Substitutions in an antibody Fv directed at an ArsR/SmtB family transcription factor

Target, an ArsR/SmtB family transcription factor from Micrococcales: MSAEELPIAQACIPTTVEAISIEAATEMSIVFKALTDPLRVRMLAAIASDSRGECCVCDLAELANVSQPTVSHHLRVLKDSGLVTSQRRATWVWYRLAPGREPTVSTLLTILNARPVPANARTSA

Starting Fv: VH: QVQLQQSGPGLVKPSQTLSLTCAISGDSVTSRHVAWNWIRQSPSRGLEWLGRIYYRSKWNNDYALSVKSRITINPDTSKNQFSLQLNSVTPEDTAVYYCARVDYETREIESIWGQGTLVTVSS VL: DIQMTQSPSSLSASVGDRVTITCRASQTVETNLAWYQQKPGKAPKLLIYATDSLKSGVPSRFSGSGSGTDFTLTISSLQPEDFATYYCQQSYNRSTFGQGTKVEIK

Structure prediction before any mutation:
Amino acid sequence: MSAEELPIAQACIPTTVEAISIEAATEMSIVFKALTDPLRVRMLAAIASDSRGECCVCDLAELANVSQPTVSHHLRVLKDSGLVTSQRRATWVWYRLAPGREPTVSTLLTILNARPVPANARTSA
Amino acid sequence: QVQLQQSGPGLVKPSQTLSLTCAISGDSVTSRHVAWNWIRQSPSRGLEWLGRIYYRSKWNNDYALSVKSRITINPDTSKNQFSLQLNSVTPEDTAVYYCARVDYETREIESIWGQGTLVTVSS
Amino acid sequence: DIQMTQSPSSLSASVGDRVTITCRASQTVETNLAWYQQKPGKAPKLLIYATDSLKSGVPSRFSGSGSGTDFTLTISSLQPEDFATYYCQQSYNRSTFGQGTKVEIK
């Protein structure tokens, strides 16, 4: 049995699955693009695991050891992707998972094997 | 239970400095996401926010523009207190003065006020 | 500073009346608007934060609405304990109270 005449050609013709619509693929693409930066992955994990269900910009800046404008930029990218929402409280801005996105974010973090970093153990190993 | 206890003189002469202290129990003056405010109230002007301090990497303050040239709000971490100093007072500074803790850590804002101190500015 | 103008300055109403108090900001405060209730001899009490969010323990007859520069506090059916002075407060830039609205028994 020649590999060039049968097995490869038939294996290259999917017969069982057109599983993902263009709309779903587009949404997934936007979400994955938002997670191509290690800081955004760390911040999303921190927000998802926070006992209050939300994190302030100032706390995330401390955790990541970067400036608040830098954190704000990255949080805007996560917000524009639909993963998080924000609320201003005086001089503090708080971020939480967007309503209905908790299962999606949980699945993404499981796939990425991301774990929250304890506050008193800010080790980047 | 967070409680705020105010202290300070109730009578101050014109041109002198008004000084009040707010003692905090059940919380730390350095608590994250909390602002420590001074507000005053007179029959003619109603409620007037004077300013606040909060700890975020360092001590920060915001003062109402109407009093910015005369006001100072300071923390005292060793006594777990914060204070108000208002310089060069006139009888128009006569009011009930309140300290207030506003907690922004939860979605539901928490606002706790001291008991109030009447300060009269007169000769 | 952002000026907050309440209307009316005072009103007389009977138990059961619907009461509406408005607050106008000199520039946008987005949704950073709170409503306080104050009774004589007491410190003000927070009723509503973030324009329309009711504090725990505040009766559902109180409601808030608006955004940007125009805000409303509504008491749907006035009760005897609601006779008080009401203040709006913005916290978008520093902070400013409105001048207050006294709600009195007719």
């Amino acid at each position: 049995m020649s590999a060039e005449e049968l097995p490869i050609a038939q294996a290259c013709i999917p017969t069982t699955v057109e599983a993902i619509s263009i709309e779903a693929a587009t949404e997934m693409s936007i979400v994955f693009k938002a997670l191509t930066d290690p800081l955004r992955v760390r911040m999303l994990a921190a927000i998802a695991s926070d006992s209050r269900g939300e994190c302030c910009v100032c706390d995330l800046a401390e955790l990541a050891n970067v400036s608040q404008p830098t954190v704000s930029h990255h949080l805007r990218v996560l917000k524009d992707s639909g993963l998080v929402t924000s609320q201003r409280r005086a001089t503090w801005v708080w971020y939480r998972l967007a309503p209905g996105r908790e299962p999606t974010v949980s699945t993404l973090l499981t796939i990425l094997n991301a774990r929250p970093v304890p506050a008193n153990a800010r080790t980047s190993a | 239970q967070v409680q705020l206890q105010q202290s300070g003189p109730g009578l101050v002469k014109p041109s002198q400095t008004l000084s009040l202290t707010c003692a905090i129990s059940g919380d730390s003056v350095t608590s994250r996401h909390v602002a420590w405010n001074w507000i005053r109230q007179s029959p003619s002007r109603g409620l007037e926010w004077l300013g606040r301090i909060y700890y975020r990497s360092k001590w920060n303050n915001d003062y109402a523009l109407s009093v910015k040239s005369r006001i100072t709000i300071n923390p005292d971490t060793s006594k777990n207190q914060f204070s108000l100093q208002l310089n060069s007072v006139t009888p128009e500074d006569t009011a009930v003065y309140y300290c207030a803790r506003v907690d922004y850590e939860t979605r539901e804002i928490e606002s706790i006020w001291g008991q109030g101190t009447l300060v009269t500015v007169s000769s | 500073d952002i000026q907050m103008t309440q209307s009316p300055s005072s009103l007389s109403a009977s138990v059961g009346d619907r009461v509406t108090i408005t607050c106008r900001a000199s520039q946008t405060v987005e949704t950073n608007l709170a409503w306080y209730q104050q009774k004589p001899g007491k410190a003000p009490k927070l009723l509503i934060y973030a324009t329309d969010s009711l504090k725990s323990g505040v009766p559902s007859r109180f409601s808030g609405s608006g955004s940007g520069t125009d805000f409303t506090l509504t008491i749907s059916s006035l009760q005897p304990e609601d006779f008080a002075t009401y203040y709006c407060q913005q916290s978008y830039n520093r902070s400013t109270f409105g001048q207050g609205t006294k709600v009195e028994i007719k």

The site centered on the target's strand and loop residues from R88 to R96, with C56, C58, D59, E62 and R52 alongside. In the starting model, VH H33, A35, Y54 and Y104 gathered around target W92. CDR-H3 and CDR-L3 made backbone hydrogen bonds to target R88, R89 and W94, while VH R32 and E105 supplied salt bridges.

All structures and outcomes here were computed, and none was tested by experiment. Binder residues are marked VH or VL and numbered sequentially along each chain, without an antibody numbering scheme. Each variant was built on and compared with the current lead, the best design up to that point.

VH V34D + VH Y104W + VL Y92W was predicted to be severely damaging. The variant could not be placed reliably on the target, so its contacts were unknown. In the lead, VH Y104 lay against target R89, A90 and W92, and VL Y92 against target R88. Larger rings may have fitted these places poorly, or the charge replacing VH V34, which only grazed target W92, may have disturbed CDR-H1. The starting design stayed the lead.

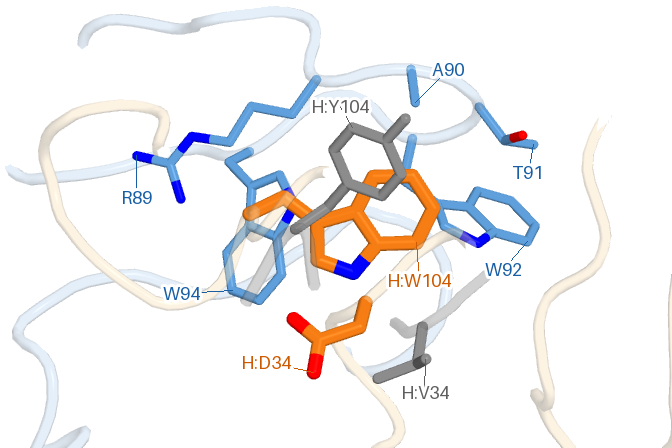
VH Y104W and VH V34D near target R89, A90, T91, W92 and W94, with old side chains in gray, new ones in orange and target residues in blue. Only one of the repeated predictions is pictured each time, with dashes for its possible hydrogen bonds; some don't hold up in repeat predictions, and the text doesn't count them.

VL Y92H was predicted to be tolerated, with no real gain or loss. Histidine in this CDR-L3 position kept the backbone hydrogen bond and the packing with target R88, and added another hydrogen bond to it. A smaller, more polar ring could apparently do the same job, but it was not carried forward.

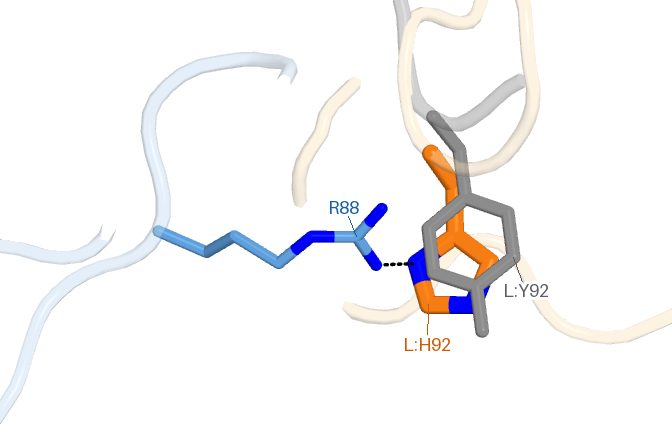
VL Y92H beside target R88.

For VH R56A + VL S91I + VL Y92S, the prediction was damaging, and no dependable binding mode emerged. VH R56 had reached from CDR-H2 to touch target C58 and hydrogen-bond with target T91, which alanine's methyl group could not be expected to reproduce. Serine also removed the ring beside target R88, and isoleucine added bulk near target A90. Any of these could have contributed.

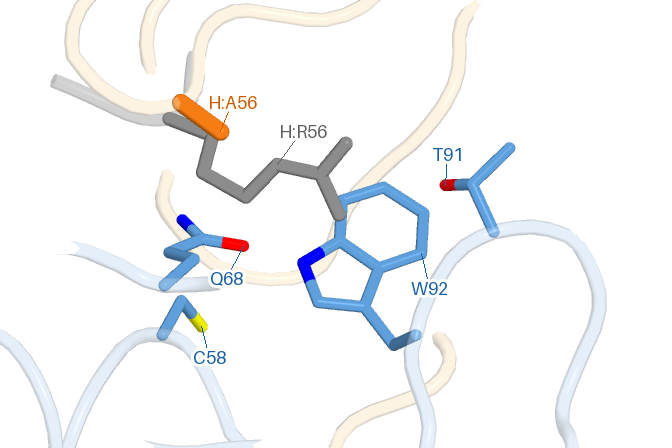
VH R56A with target C58, Q68, T91 and W92.

VH R107P was predicted to be strongly damaging. This CDR-H3 arginine rested against target R96, close to the positive charges of both R96 and R89, so removing it might have relieved repulsion. Yet the model no longer settled on a trustworthy arrangement. Proline restricts the backbone, and that may have suited the loop poorly in this sequence context.

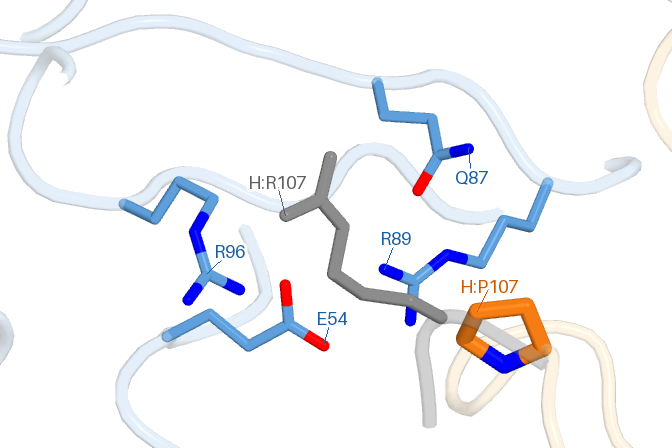
VH R107P, with the variant laid onto the earlier design's pose, near target E54, Q87, R89 and R96.

The combination VH R56F + VH E105K + VL N93E was predicted to be very damaging and left the docking uncertain. Phenylalanine lacked the polar groups with which VH R56 had engaged target T91, and lysine put a positive charge where VH E105 had paired with target R52. VL N93 had made no consistent contact. Charge repulsion was a plausible cause, though it was not isolated.

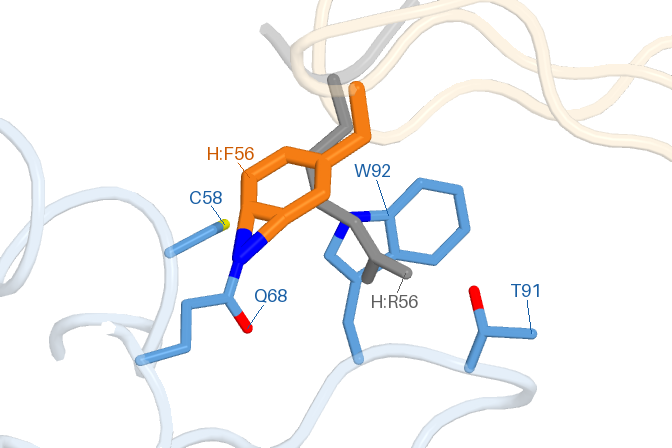
VH R56F with target C58, Q68, T91 and W92.

VH R32K + VH Y54W + VH T106K was predicted to be damaging, with no reliable complex to inspect. Lysine kept the charge of VH R32 but not the branched tip that had paired with target D59 and E62. Tryptophan enlarged the ring against target T91 and W92. The other lysine brought positive charge to VH 106, whose backbone had bonded to target R89. Their separate effects could not be resolved.

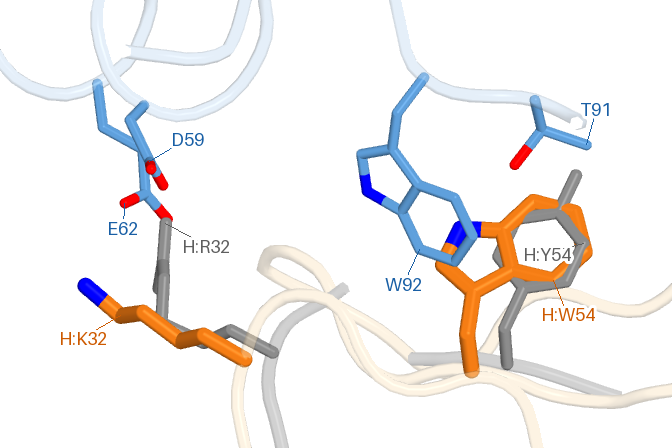
VH R32K and VH Y54W with target D59, E62, T91 and W92.

On its own, VH A35F was predicted to be highly damaging. The small alanine at the end of CDR-H1 had sat directly against target W92, and with phenylalanine there the Fv had no well-defined position. A large, rigid ring probably did not fit the space left by the surrounding side chains.

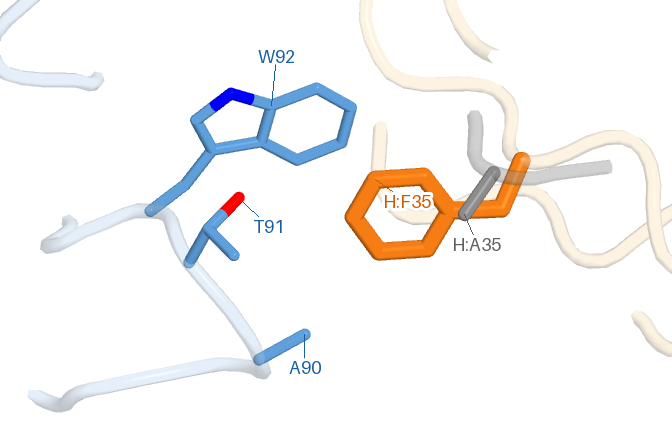
VH A35F near target A90, T91 and W92.

A severely damaging result was predicted for VH Y54D. The CDR-H2 tyrosine had covered target T91 and W92, and the aspartate variant yielded no credible placement. A short, charged side chain offers little surface to an indole ring and is costly to shield from water, which likely explained the loss.

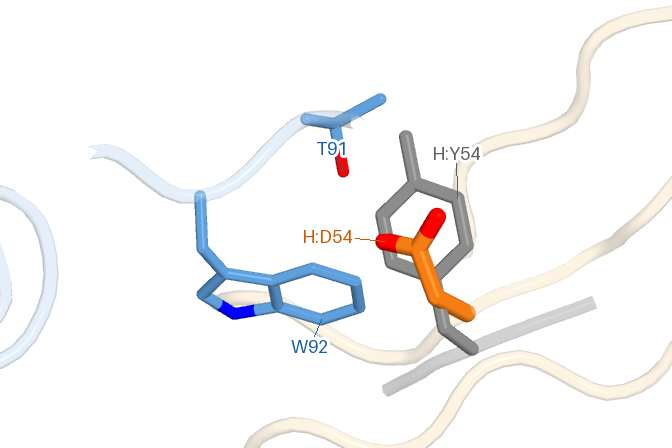
VH Y54D beside target T91 and W92.

VL S91E was predicted to be advantageous. Serine in CDR-L3 had only brushed target A90, whereas the longer glutamate made proper contact with it. Negative charge might also have suited a loop flanked by target R88 and R89, although no salt bridge appeared at this position. This variant became the current lead.

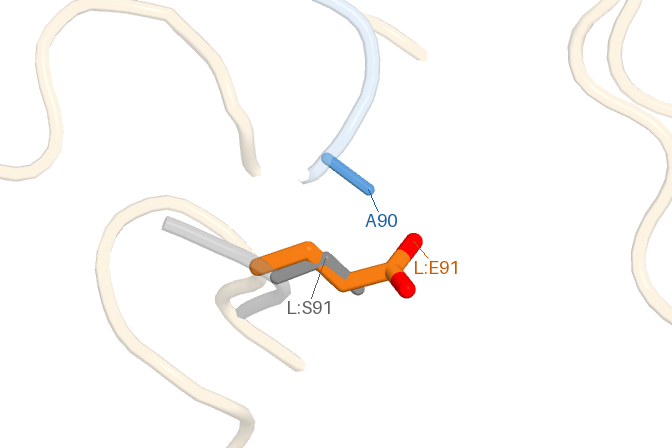
VL S91E beside target A90.

VH Y54W + VH E105M + VL Y92Q was predicted to be heavily damaging, and its binding mode was unresolved. In the current lead, VH E105 formed a salt bridge with target R52, touched target W94 and made a backbone hydrogen bond to target R89. Methionine removed its charge, while the other substitutions altered the rings against target W92 and R88. VH Y54W had now featured in two damaging combinations, which made it suspect without establishing it as the cause.

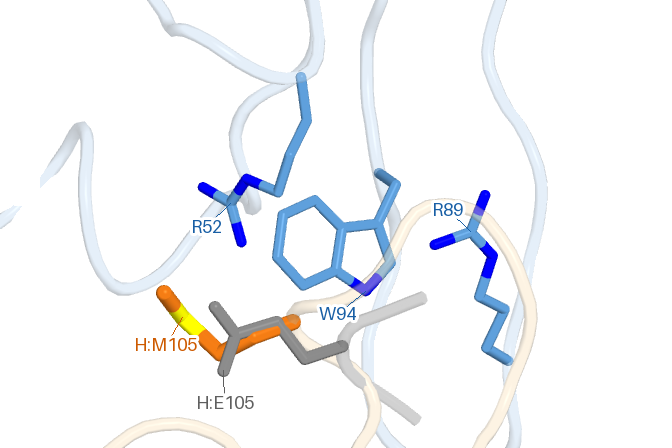
VH E105M with target R52, R89 and W94.

The prediction for VH E105S was advantageous. Serine gave up the salt bridge and kept only marginal contact with target R52, R89 and W94, so the contacts did not explain the gain. Perhaps a small polar residue let CDR-H3 settle more easily. The variant became the current lead, showing that a modelled salt bridge need not be worth keeping.

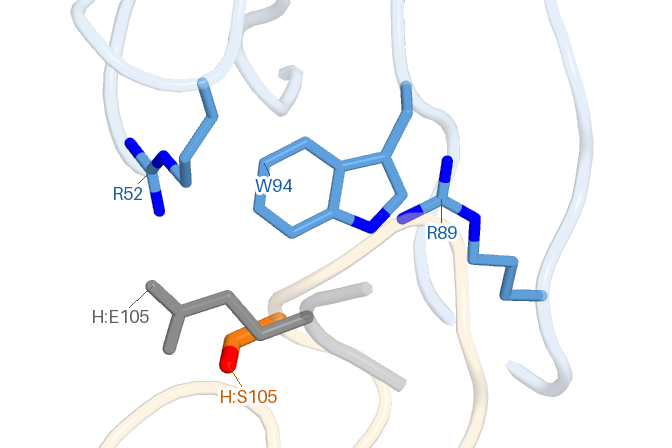
VH E105S with target R52, R89 and W94.

VH H33F + VH R107P + VL N32V was predicted to be advantageous. Phenylalanine kept the histidine's packing against target C56, W92 and W94 but lost its hydrogen bond to D59, a reasonable trade in largely nonpolar surroundings. Proline removed the positive charge near target R96, lay against target E54 and R89, and made a backbone hydrogen bond to target Q87. Valine in CDR-L1 met target R88, which asparagine had only skimmed.

Elsewhere, VH R32 lost its salt bridge to target E62 and approached the like charge of target R52. VH R56 shifted from target C58 to W92, and VH A35 lost touch with target W92. No single substitution could take the credit, but all were carried into the new lead. VH R107P had been strongly damaging in the starting design, so its effect seemed to depend on the rest of the sequence.

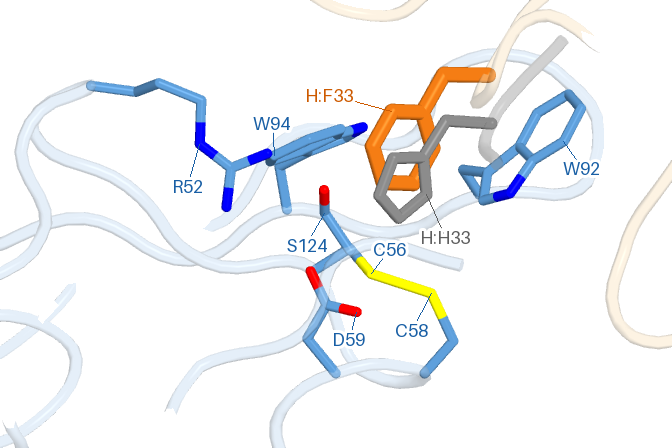
VH H33F with target R52, C56, C58, D59, W92 and W94.

VH F33M + VH Y54M + VH Y104L was predicted to be severely damaging. The Fv moved to a different position on the target. VH M33 still touched target W92 but now also met V57, C58, A61 and Q68. VH M54 moved to target N65, and VH L104 to target Q68, V71 and S72. VH R32 regained its salt bridge with target E62, while VH R56 exchanged hydrogen bonds with target T91 for bonding with Q68. The shift suggested that the aromatic rings had together held the Fv around target W92.

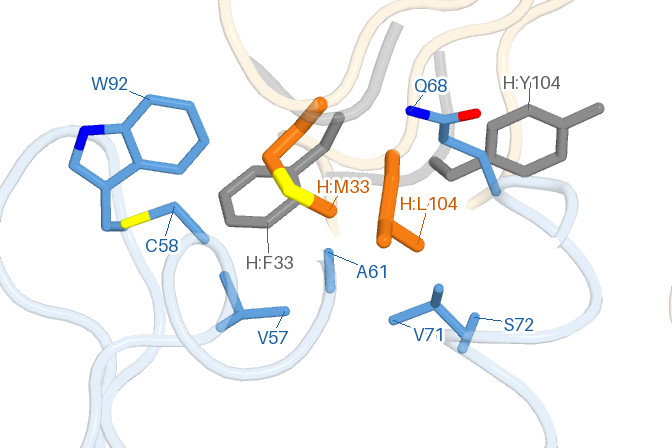
VH F33M and VH Y104L, with the old binder laid onto the new pose, near target V57, C58, A61, Q68, V71, S72 and W92.

The single substitution VH Y54V was predicted to be damaging. Valine still touched target W92 but no longer reached T91, and VH R56 lost its hydrogen bond to the target T91 backbone. Taken with the aspartate result, this suggested that nonpolar character helped here but did not replace the breadth of the tyrosine ring.

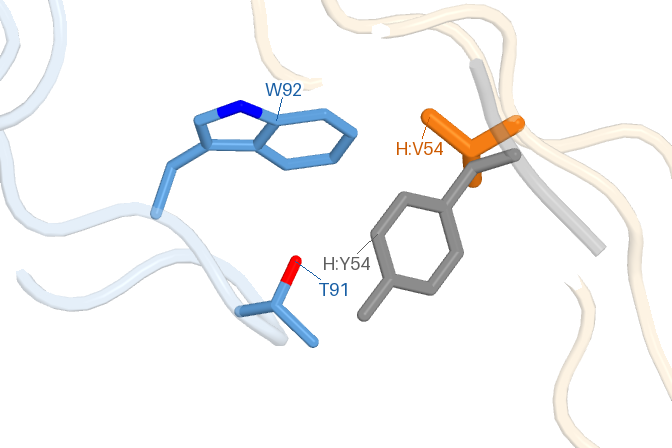
VH Y54V beside target T91 and W92.

With VH Y104Q, the predicted effect was strongly damaging. Glutamine still contacted target R89, A90 and W92, kept the backbone hydrogen bond to W94, and added hydrogen bonds to T91 and W92. However, the backbone bond to target R89 disappeared, and VH P107 lost contact with target E54. The new polar bonds probably could not repay the loss of a broad aromatic face at the center of the interface.

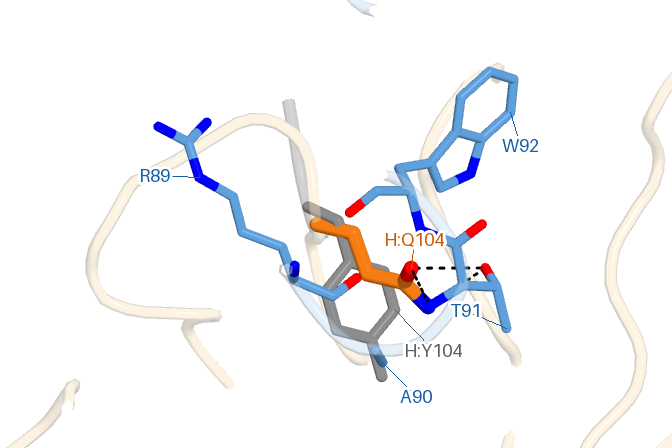
VH Y104Q with target R89, A90, T91 and W92.

VH R56H was predicted to be tolerated, leaving the design about level with the current lead. Histidine gave up the arginine's hydrogen bonds to target T91, but it lay against target C58 and W92 and hydrogen-bonded to W92. VH Y54 also lost contact with target T91. Gains and losses appeared to cancel, and the lead was unchanged.

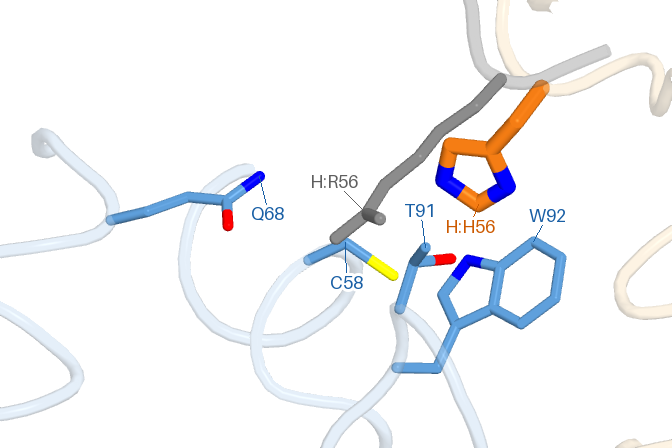
VH R56H with target C58, Q68, T91 and W92.

VH A35M + VH R52P + VH R56H was predicted to be advantageous. Methionine reached target A90 and W92 from a position where alanine no longer made steady contact. Unlike the rigid phenylalanine tried in the starting design, its flexible chain could presumably bend to fit. Proline in CDR-H2 made no lasting contact, replacing an arginine that had only grazed target A90 and T91, and may have freed space or shaped the loop. Histidine again engaged target C58 and W92, and VH Y54 again lost target T91. Since VH R56H alone had been neutral, the gain probably involved VH A35M, VH R52P or their interplay with it. The variant became the lead.

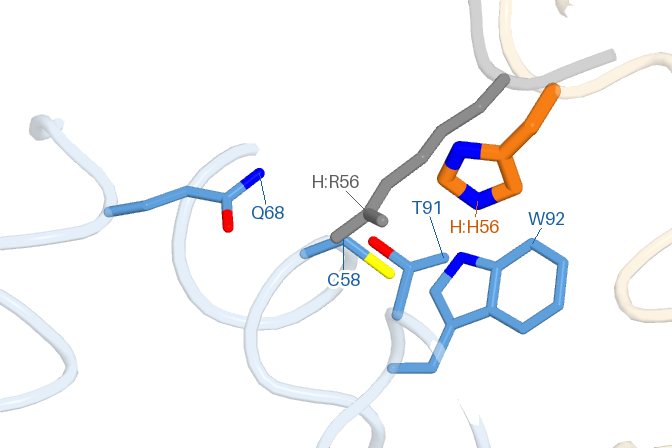
VH R56H in the combined variant, with target C58, Q68, T91 and W92.

That design was the best overall, with a confidently modelled interface predicted to be far better than the starting one. It carried VH H33F + A35M + R52P + R56H + E105S + R107P and VL N32V + S91E.

Final Fv: VH: QVQLQQSGPGLVKPSQTLSLTCAISGDSVTSRFVMWNWIRQSPSRGLEWLGPIYYHSKWNNDYALSVKSRITINPDTSKNQFSLQLNSVTPEDTAVYYCARVDYSTPEIESIWGQGTLVTVSS VL: DIQMTQSPSSLSASVGDRVTITCRASQTVETVLAWYQQKPGKAPKLLIYATDSLKSGVPSRFSGSGSGTDFTLTISSLQPEDFATYYCQQEYNRSTFGQGTKVEIK

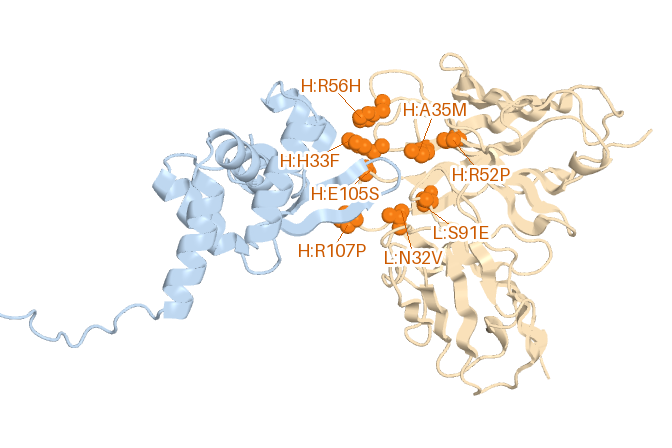
The whole final complex, with the target in pale blue, the binder in pale orange and side chains that differ from the start as orange spheres.

For this target, the predictions favored enclosing W92 and its neighbors with rings and well-fitted nonpolar side chains. Tyrosines at VH 54 and VH 104 had the clearest support, joined by phenylalanine at VH 33, flexible methionine at VH 35, and histidine or arginine at VH 56. The best model also kept backbone hydrogen bonds from VH 104, VH 106, VH 107 and VL 92 to target Q87, R88, R89 and W94. Target R88 was met by valine at VL 32 and a ring at VL 92, target R89 by VH I109, and target D59 by the positive charge of VH R32. Glutamate at VL 91 and serine at VH 105 were each favored individually.

The predictions disfavored small or charged replacements at VH 54, glutamine at VH 104, a bulky ring at VH 35, and removing the aromatic rings around target W92 together. Proline at VH 107 was favored only in the company of other substitutions. Across the series, close fit around target W92 appeared to matter more than adding hydrogen bonds or preserving every salt bridge.